Scientist: Which surface of the target does this nanobody cover?

Colleague: A mostly helical face of human cytochrome c oxidase assembly factor 7, where hydrophobic patches lie among polar side chains. The interfaces are model-generated and the binding effects predicted from them, not measured.

Scientist: We number each chain sequentially, without antibody numbering.

The target is: AGMVDFQDEEQVKSFLENMEVECNYHCYHEKDPDGCYRLVDYLEGIRKNFDEAAKVLKFNCEENQHSDSCYKLGAYYVTGKGGLTQDLKAAARCFLMACEKPGKKSIAACHNVGLLAHDGQVNEDGQPDLGKARDYYTRACDGGYTSSCFNLSAMFLQGAPGFPKDMDLACKYSMKACDLGHIWACANASRMYKLGDGVDKDEAKAEVLKNRAQQLHKEQQKGVQPLTFG

The starting binder is: QLQLVESGGGLVQAGGSLRLSCTASGFSNVMGWFRQGPGKEREFVASIGIELPITYYADSVKGRFTISRDNAKNTLYLQMNSLKSEDTAVYYCAAGILPSSYIEEEYAYWGKGTRVTVSS

Computed backbone of the complex, before any changes:
């Protein structure tokens, strides 16, 4: 491959056409999962061709079980992108595959499996499956996914029929989510220590957590990354 | 202390359109619209997930109403088309801590409401 003058429109066009052909070959003929994902990046970024990107994602997820492709395909199914009709059951299957395979989005996919089980729309009876939600949120939280830690804390704080309230676990997961930068988790933990709810009352610790929530809120309003300690 | 402020209500002719807005300050897992018509109990209209934008609609509004969210402006929208007299209600913006999107009891934060009147 020769040097390309990226200010020369004809050379750029020829370069991109050759790249498309090469990526297509690597994806469909060699069945290289990374080749398929590069083709998706090309189709989304260069061609803005989401319909074709969806076809490649479907192939790569179904045939190669490529985690990041399954994650992105799941997102396409949630929104009906790329010529797909919204299909939350298909999205759930895609996120489950992404969660089970190594990839950059595996932990986020596990969180999304939990979200869908929690929402209940895709479940057989149309009701929340709190056991499944807990299981997948726990997996994602253990991997450092802030929103999963928060959702676990909220589940134990509120309780539900068949899912007993547990203030020890509510505090545990609130503190973990707070450490990861979740504003509302910090506020919840602060209240638990102020009232002695699930923990020994500790007004000094409650004040520290309240101040952290306020600081995180200020940083969010300015678009600054949250400060983390530890 | 999630704060919710609705706007966009008003008087509209049957068959017409109206767009409601709800500006939120704070975090939630789901946002939604509920409504209470004259002499009726408050009922679910539509919801949208924040991280994963799952949408859910009451049967009575499917195909006519569209819920959406502008994450950059932290604003929830309800586009109401083909309005009918039975859509006359006070519309409330609500936000929930848990993702159970159609269960009213899971919505912890509520706006004060905006009135929509559909005339024939």
């Amino acid at each position: 491959a020769g040097m390309v003058d990226f200010q020369d429109e004809e050379q750029v066009k020829s370069f991109l056409e050759n790249m498309e052909v090469e990526c297509n070959y690597h994806c469909y003929h060699e069945k290289d999962p990374d080749g398929c994902y590069r083709l998706v990046d090309y189709l989304e970024g260069i061609r803005k061709n989401f319909d074709e990107a969806a076809k490649v994602l479907k192939f790569n997820c179904e045939e190669n079980q490529h985690s990041d492709s399954c994650y992105k395909l799941g997102a396409y199914y949630v929104t009906g992108k790329g010529g797909l009709t919204q299909d939350l059951k298909a999205a759930a299957r895609c996120f489950l595959m992404a969660c089970e395979k190594p990839g950059k989005k595996s932990i986020a996919a596990c969180h999304n499996v939990g979200l869908l089980a929690h929402d209940g729309q895709v479940n057989e009876d149309g009701q929340p499956d709190l056991g499944k939600a807990r299981d997948y949120y726990t997996r994602a939280c253990d991997g450092g996914y802030t929103s999963s830690c928060f959702n676990l804390s909220a589940m134990f704080l509120q309780g539900a029929p068949g899912f007993p309230k547990d203030m020890d676990l509510a505090c545990k997961y609130s503190m973990k989510a707070c450490d990861l930068g979740h504003i509302w988790a910090c506020a919840n933990a602060s209240r638990m220590y102020k009232l002695g709810d699930g923990v020994d009352k500790d007004e000094a610790k409650a004040e520290v957590l309240k101040n952290r929530a306020q600081q995180l809120h200020k940083e969010q309003q300015k678009g600054v990354q949250p400060l983390t300690f530890g | 202390q999630l704060q919710l402020v609705e706007s966009g209500g008003g008087l509209v002719q049957a068959g017409g359109s109206l767009r409601l807005s709800c500006t939120a300050s704070g975090f939630s897992n789901v946002m939604g619209w509920f409504r209470q018509g004259p002499g009726k109990e408050r009922e679910f209209v539509a919801s949208i997930g924040i991280e994963l934008p799952i949408t859910y609609y009451a049967d009575s509004v499917k195909g006519r109403f569209t819920i959406s969210r502008d994450n950059a402006k932290n604003t929830l929208y309800l586009q109401m088309n083909s309005l009918k007299s039975e859509d006359t209600a006070v519309y409330y913006c609500a936000a929930g801590i848990l993702p159970s999107s159609y269960i009213e009891e899971e919505y912890a934060y509520w706006g004060k409401g905006t009135r929509v009147t559909v005339s024939s």

What does N29Q+I54Y do?

Colleague: Binder Asn29 hydrogen-bonds to target Asn151, and Ile54 rests against target Leu88 and Leu116. Predicted binding is essentially unchanged, so the parent sequence, our best so far, stays. Gln29 keeps the bond and Tyr54 also reaches target Asp119, but binder Leu52 loses target Leu115, perhaps offsetting that gain.

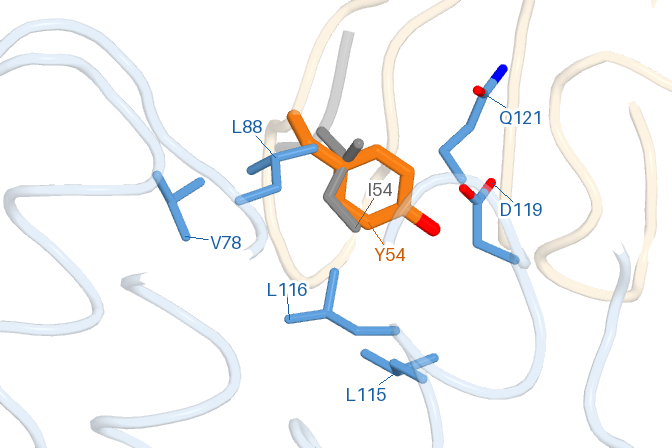
I54Y near target Leu88, Leu116 and Asp119, with the old side chain gray, the new orange and target residues blue. Here and below, any dashes link polar atoms that lie close in one sampled model; the text goes by what most predictions agree on, which may be fewer bonds.

Scientist: And I97Y+L98W?

Colleague: Binder Ile97 lies against target Phe150, and Leu98 against target His118, Ala154 and Met155. This candidate ranks far worse. The model finds no reliable placement for it, possibly because the larger rings crowd a snug site.

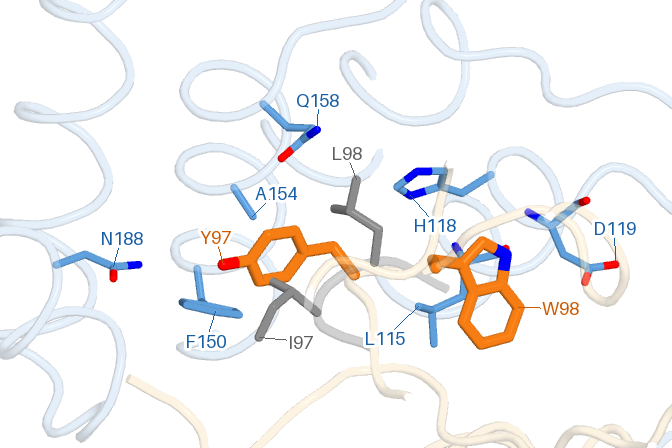
I97Y+L98W near target His118, Phe150 and Ala154.

Scientist: What about I103R+E105G+E106L+A108L?

Colleague: Of these binder residues, only Glu106 even grazes the target, at Gln158. The candidate ranks about the same. The binder shifts: its Gly105 backbone bonds to target Gln158, and Leu108 meets target Phe150 and Gln158. Binder Phe27 leaves target Phe150 and His182, so gains and losses may cancel.

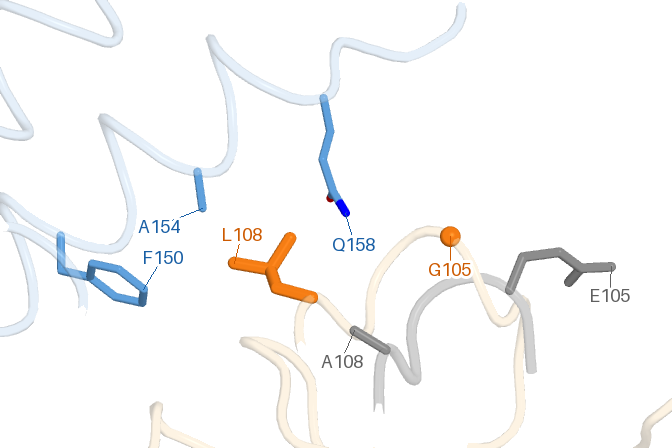
E105G+A108L near target Phe150, Ala154 and Gln158.

Scientist: How does N29Q+I54Y+Y102T+A108D fare?

Colleague: Beyond the earlier pair, it replaces binder Tyr102, which bonds to target Gly126's backbone, and Ala108, which has no stable contact. Predicted binding is improved, making this the parent sequence. Gln29 and Tyr54 behave as before, Thr102 brushes target Gln121, and Asp108 stays free. Binder Thr55 now bonds to target Gln86, and Tyr56 meets target Leu88. Since the pair alone is neutral, the added substitutions probably matter, perhaps in combination with it.

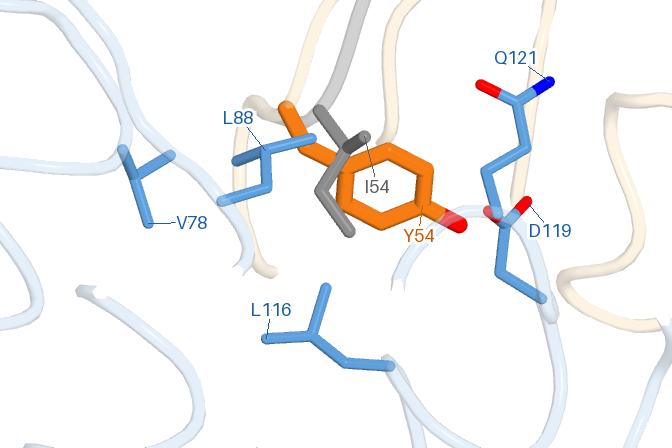
I54Y near target Leu88, Leu116 and Asp119.

Scientist: What happens with S28P+I50L?

Colleague: Neither binder residue consistently touches the target. The candidate ranks lower. The replacements make no lasting contact either, but binder Phe27 loses target Phe150 and Tyr54 loses target Leu116, suggesting an indirect effect on loop shape.

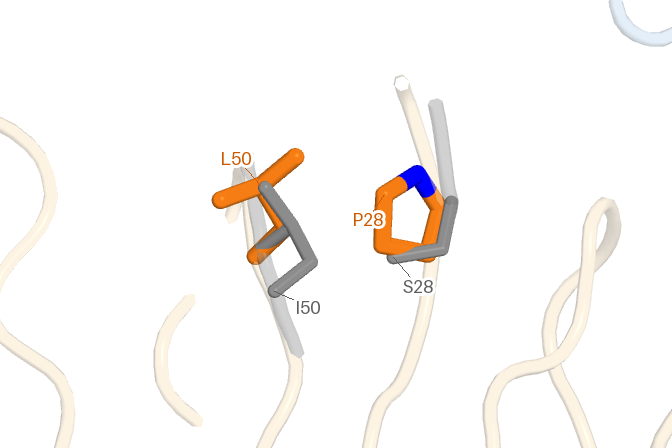
S28P+I50L, with no target residue close enough to draw.

Scientist: And P99F+T102L?

Colleague: Binder Pro99 sits against target His118, while Thr102 skims target Gln121. By the model, this candidate is far less likely to bind, and it has no dependable pose. Proline restricts the backbone, so losing it may unsettle the loop, though Leu102 could contribute.

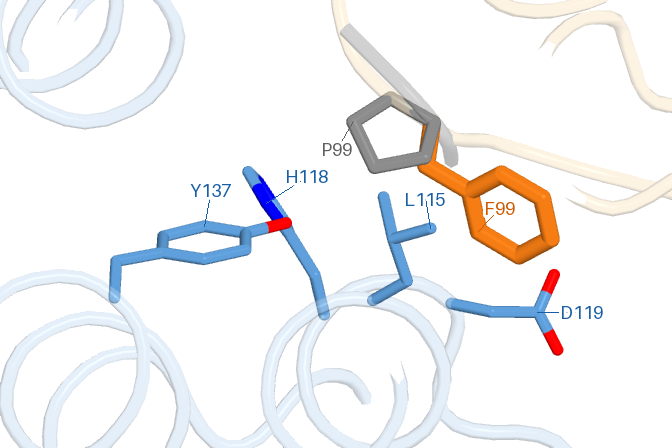
P99F near target Leu115, His118, Asp119 and Tyr137.

Scientist: What about L98I+P99F?

Colleague: Both binder residues touch target His118, and Leu98 also meets target Asn151 and Ala154. Predicted binding is greatly reduced, with no convincing placement. Isoleucine branches nearer the backbone and may fit badly, but P99F could suffice to explain this.

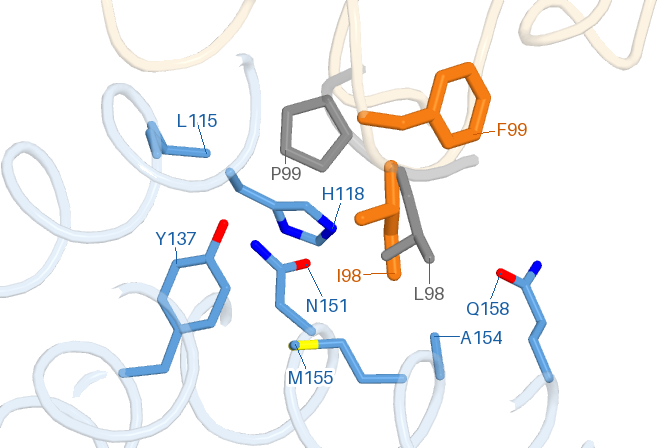
L98I+P99F near target His118, Asn151 and Ala154.

Scientist: How about E105G+E106Q?

Colleague: Neither binder glutamate holds a target contact in this parent sequence. The candidate ranks higher, and both substitutions carry forward. Gly105 stays free and Gln106 only grazes target Pro128, so contacts don't explain the gain. Removing negative charge or freeing the backbone might help.

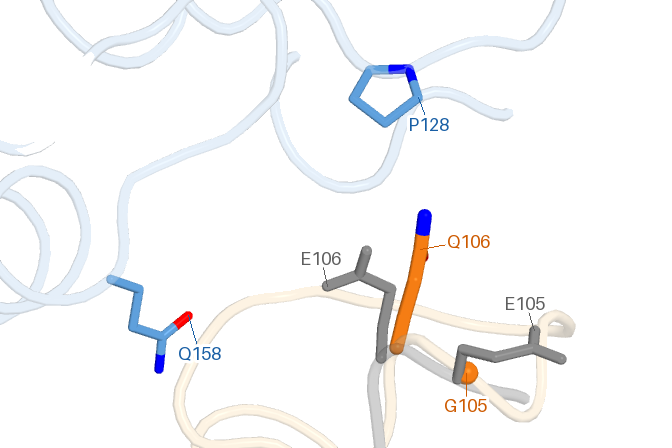
E105G+E106Q near target Pro128 and Gln158.

Scientist: What does G26L+P53V+Y56N+L98I do?

Colleague: Binder Gly26 brushes target Trp184, Pro53 meets target Val78, and Leu98 occupies its site by target His118. Binder Tyr56 touches target Leu88 and Gln121 and bonds to Asp119. This is a much poorer predicted binder, without a trustworthy pose. Losing the tyrosine ring or leucine's shape may be responsible, but neither is isolated.

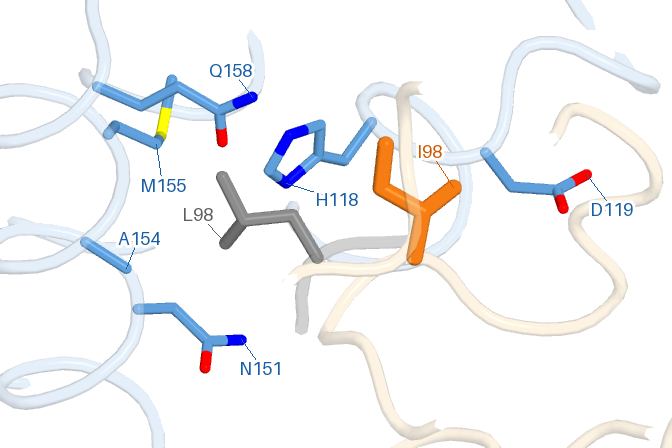
L98I near target His118, Ala154 and Met155.

Scientist: And Q29N+L98G?

Colleague: Binder Gln29 bonds to target Asn151, and Leu98 nestles among target His118, Asn151, Ala154 and Met155. The candidate ranks far lower. Asn29 keeps the bond, whereas Gly98, lacking a side chain, holds none of those contacts. Lost hydrophobic packing is the likely cause.

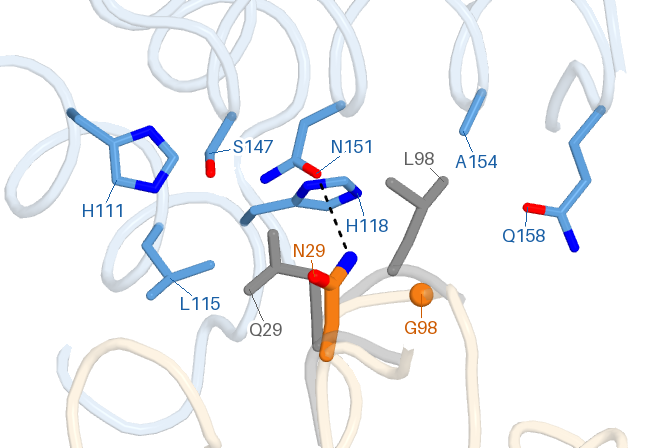
Q29N+L98G near target His118, Asn151 and Ala154.

Scientist: What comes of S28P+I103R?

Colleague: Neither binder residue has a steady target partner. The result is a better predicted binder and becomes the parent sequence. Arg103 bonds to target Asp119's backbone and lies against target Pro128, while binder Phe27 loses target Phe150 and His182. Pro28 stays free, so arginine's long reach plausibly helps. Context seems to matter, because Arg103 finds no partner in the earlier, shifted candidate.

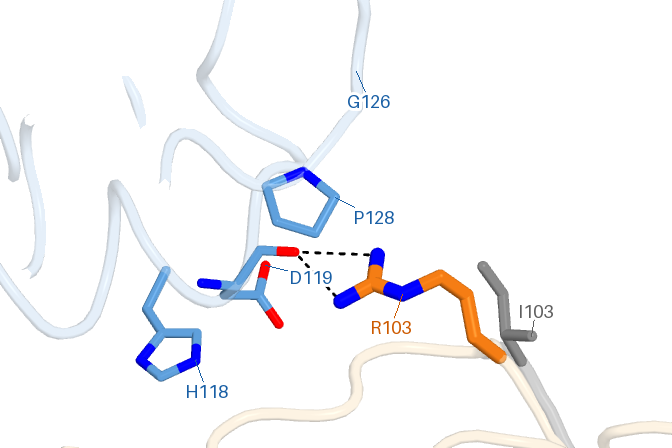
I103R near target Asp119 and Pro128.

Scientist: And P99F+R103D?

Colleague: Binder Pro99 now touches target His118 and Asp119, and Arg103 has the contacts just described. Predicted binding is sharply reduced, and no reliable pose emerges. Besides the loss of proline, aspartate cannot donate arginine's hydrogen bond and may repel target Asp119.

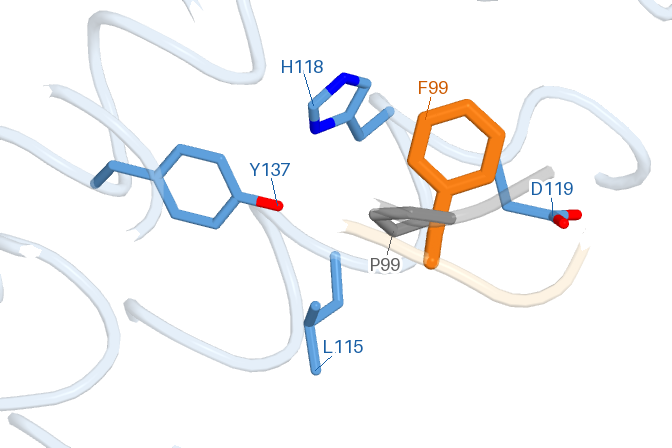
P99F near target His118 and Asp119.

Scientist: What about P53G+R103T?

Colleague: Binder Pro53 rests on target Val78, while Arg103 spans target Asp119 and Pro128. This candidate ranks much worse. Gly53 hardly reaches Val78, Thr103 loses both partners, and binder Thr55 loses a bond to target Gln86. Both replacements may be too small, though their effects cannot be separated.

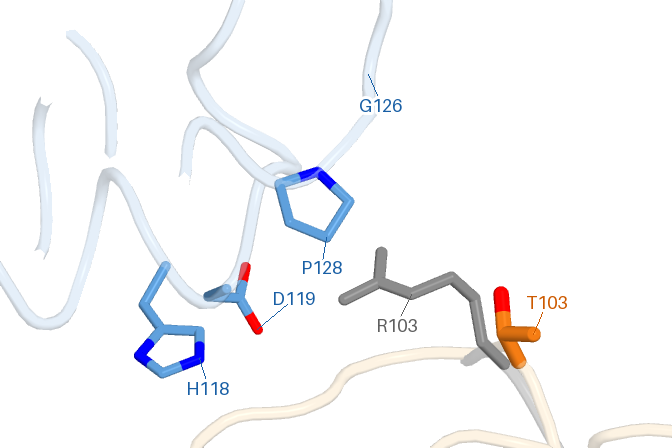
R103T near target Asp119 and Pro128.

Scientist: How does Y54I+I97L+L98S+R103K fare?

Colleague: Binder Tyr54 covers target Leu88, Leu116 and Asp119, Ile97 meets target Phe150, and Leu98 and Arg103 sit as before. The model makes this candidate far less likely to bind. The pose moves, Ile54 loses Leu116, Leu97 and Lys103 lack stable contacts, and Ser98 bonds to target Gln158. That bond apparently cannot repay the lost packing.

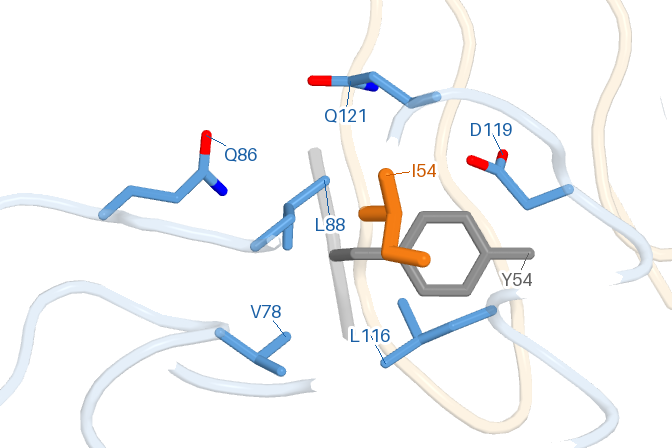
Y54I near target Leu88, Leu116 and Asp119.

Scientist: And P28S+D108A?

Colleague: Binder Pro28 has no regular partner, and Asp108 just brushes target Gln158. Predicted binding is about unchanged, so the parent sequence stays. Neither replacement engages the target. Binder Phe27 regains target Phe150 and His182, while Pro53 loses target Val78. This suggests Arg103 matters more than Pro28 in their joint gain.

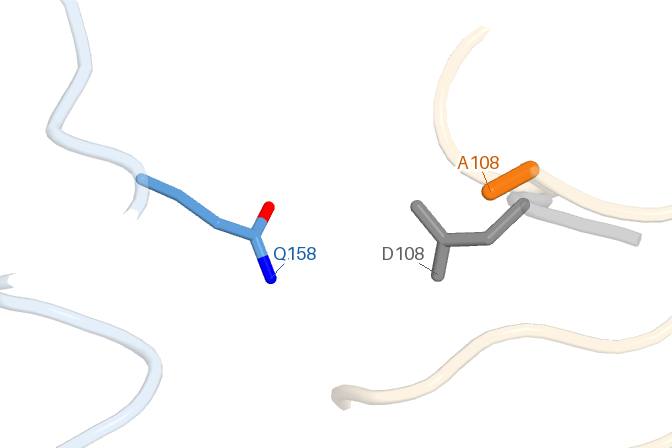
D108A near target Gln158.

Scientist: What does P99F+R103N do?

Colleague: Binder Pro99 contacts target His118 and Asp119, and Arg103 contacts target Asp119 and Pro128. The candidate ranks far lower and cannot be placed confidently. Asparagine may lack the reach, but P99F again clouds the attribution.

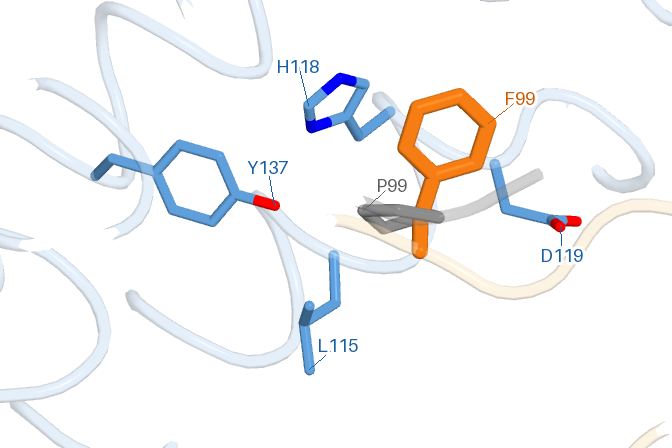
P99F near target Leu115, His118 and Asp119.

Scientist: And P99F+T102Y?

Colleague: Binder Pro99 has those same partners, and Thr102 grazes target Gln121. This is a far poorer predicted binder, again with no settled pose. The starting binder accommodates Tyr102, which points to Phe99 as the likely problem.

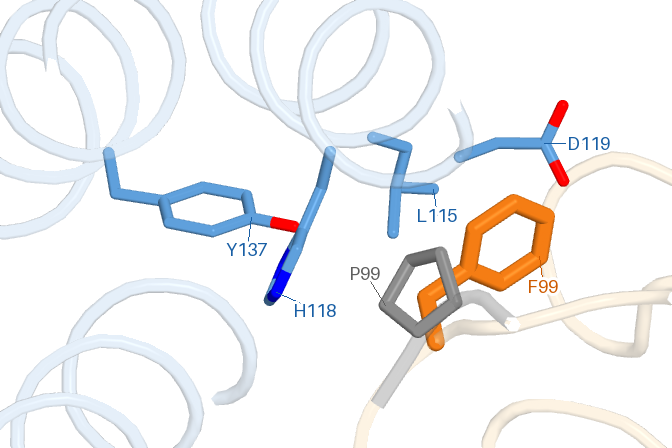
P99F near target His118, Asp119 and Tyr137.

Scientist: Which design ranks best overall?

Colleague: The one carrying S28P+N29Q+I54Y+Y102T+I103R+E105G+E106Q+A108D. It ranks far better than the start, with a confidently predicted interface.

Its sequence is: QLQLVESGGGLVQAGGSLRLSCTASGFPQVMGWFRQGPGKEREFVASIGIELPYTYYADSVKGRFTISRDNAKNTLYLQMNSLKSEDTAVYYCAAGILPSSTREGQYDYWGKGTRVTVSS

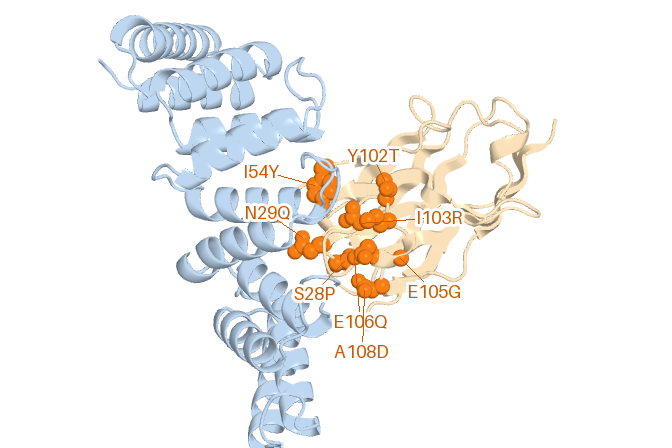
The whole final complex, target pale blue and binder pale orange, with side chains that differ from the start as orange spheres.

Scientist: So what does this target want from a binder?

Colleague: The predictions favor closely fitting hydrophobic side chains: binder Ile97 on target Phe150, Leu98 among target His118, Ala154 and Met155, and Pro99 against target His118. Binder Leu52, Pro53, Tyr54 and Tyr56 cover the patch around target Val78, Leu88 and Leu116.

They also favor hydrogen bonds from binder Gln29, Glu51 and Thr55 to target Asn151, His111 and Gln86, respectively, and from binder Tyr56, Ser101 and the long Arg103 to target Asp119. Either amide makes the bond at binder position 29, and positions 28 and 108 seem tolerant.

The predictions disfavor phenylalanine at 99, resizing or reshaping Leu98, and shortening Arg103, although each of those substitutions appears only alongside others.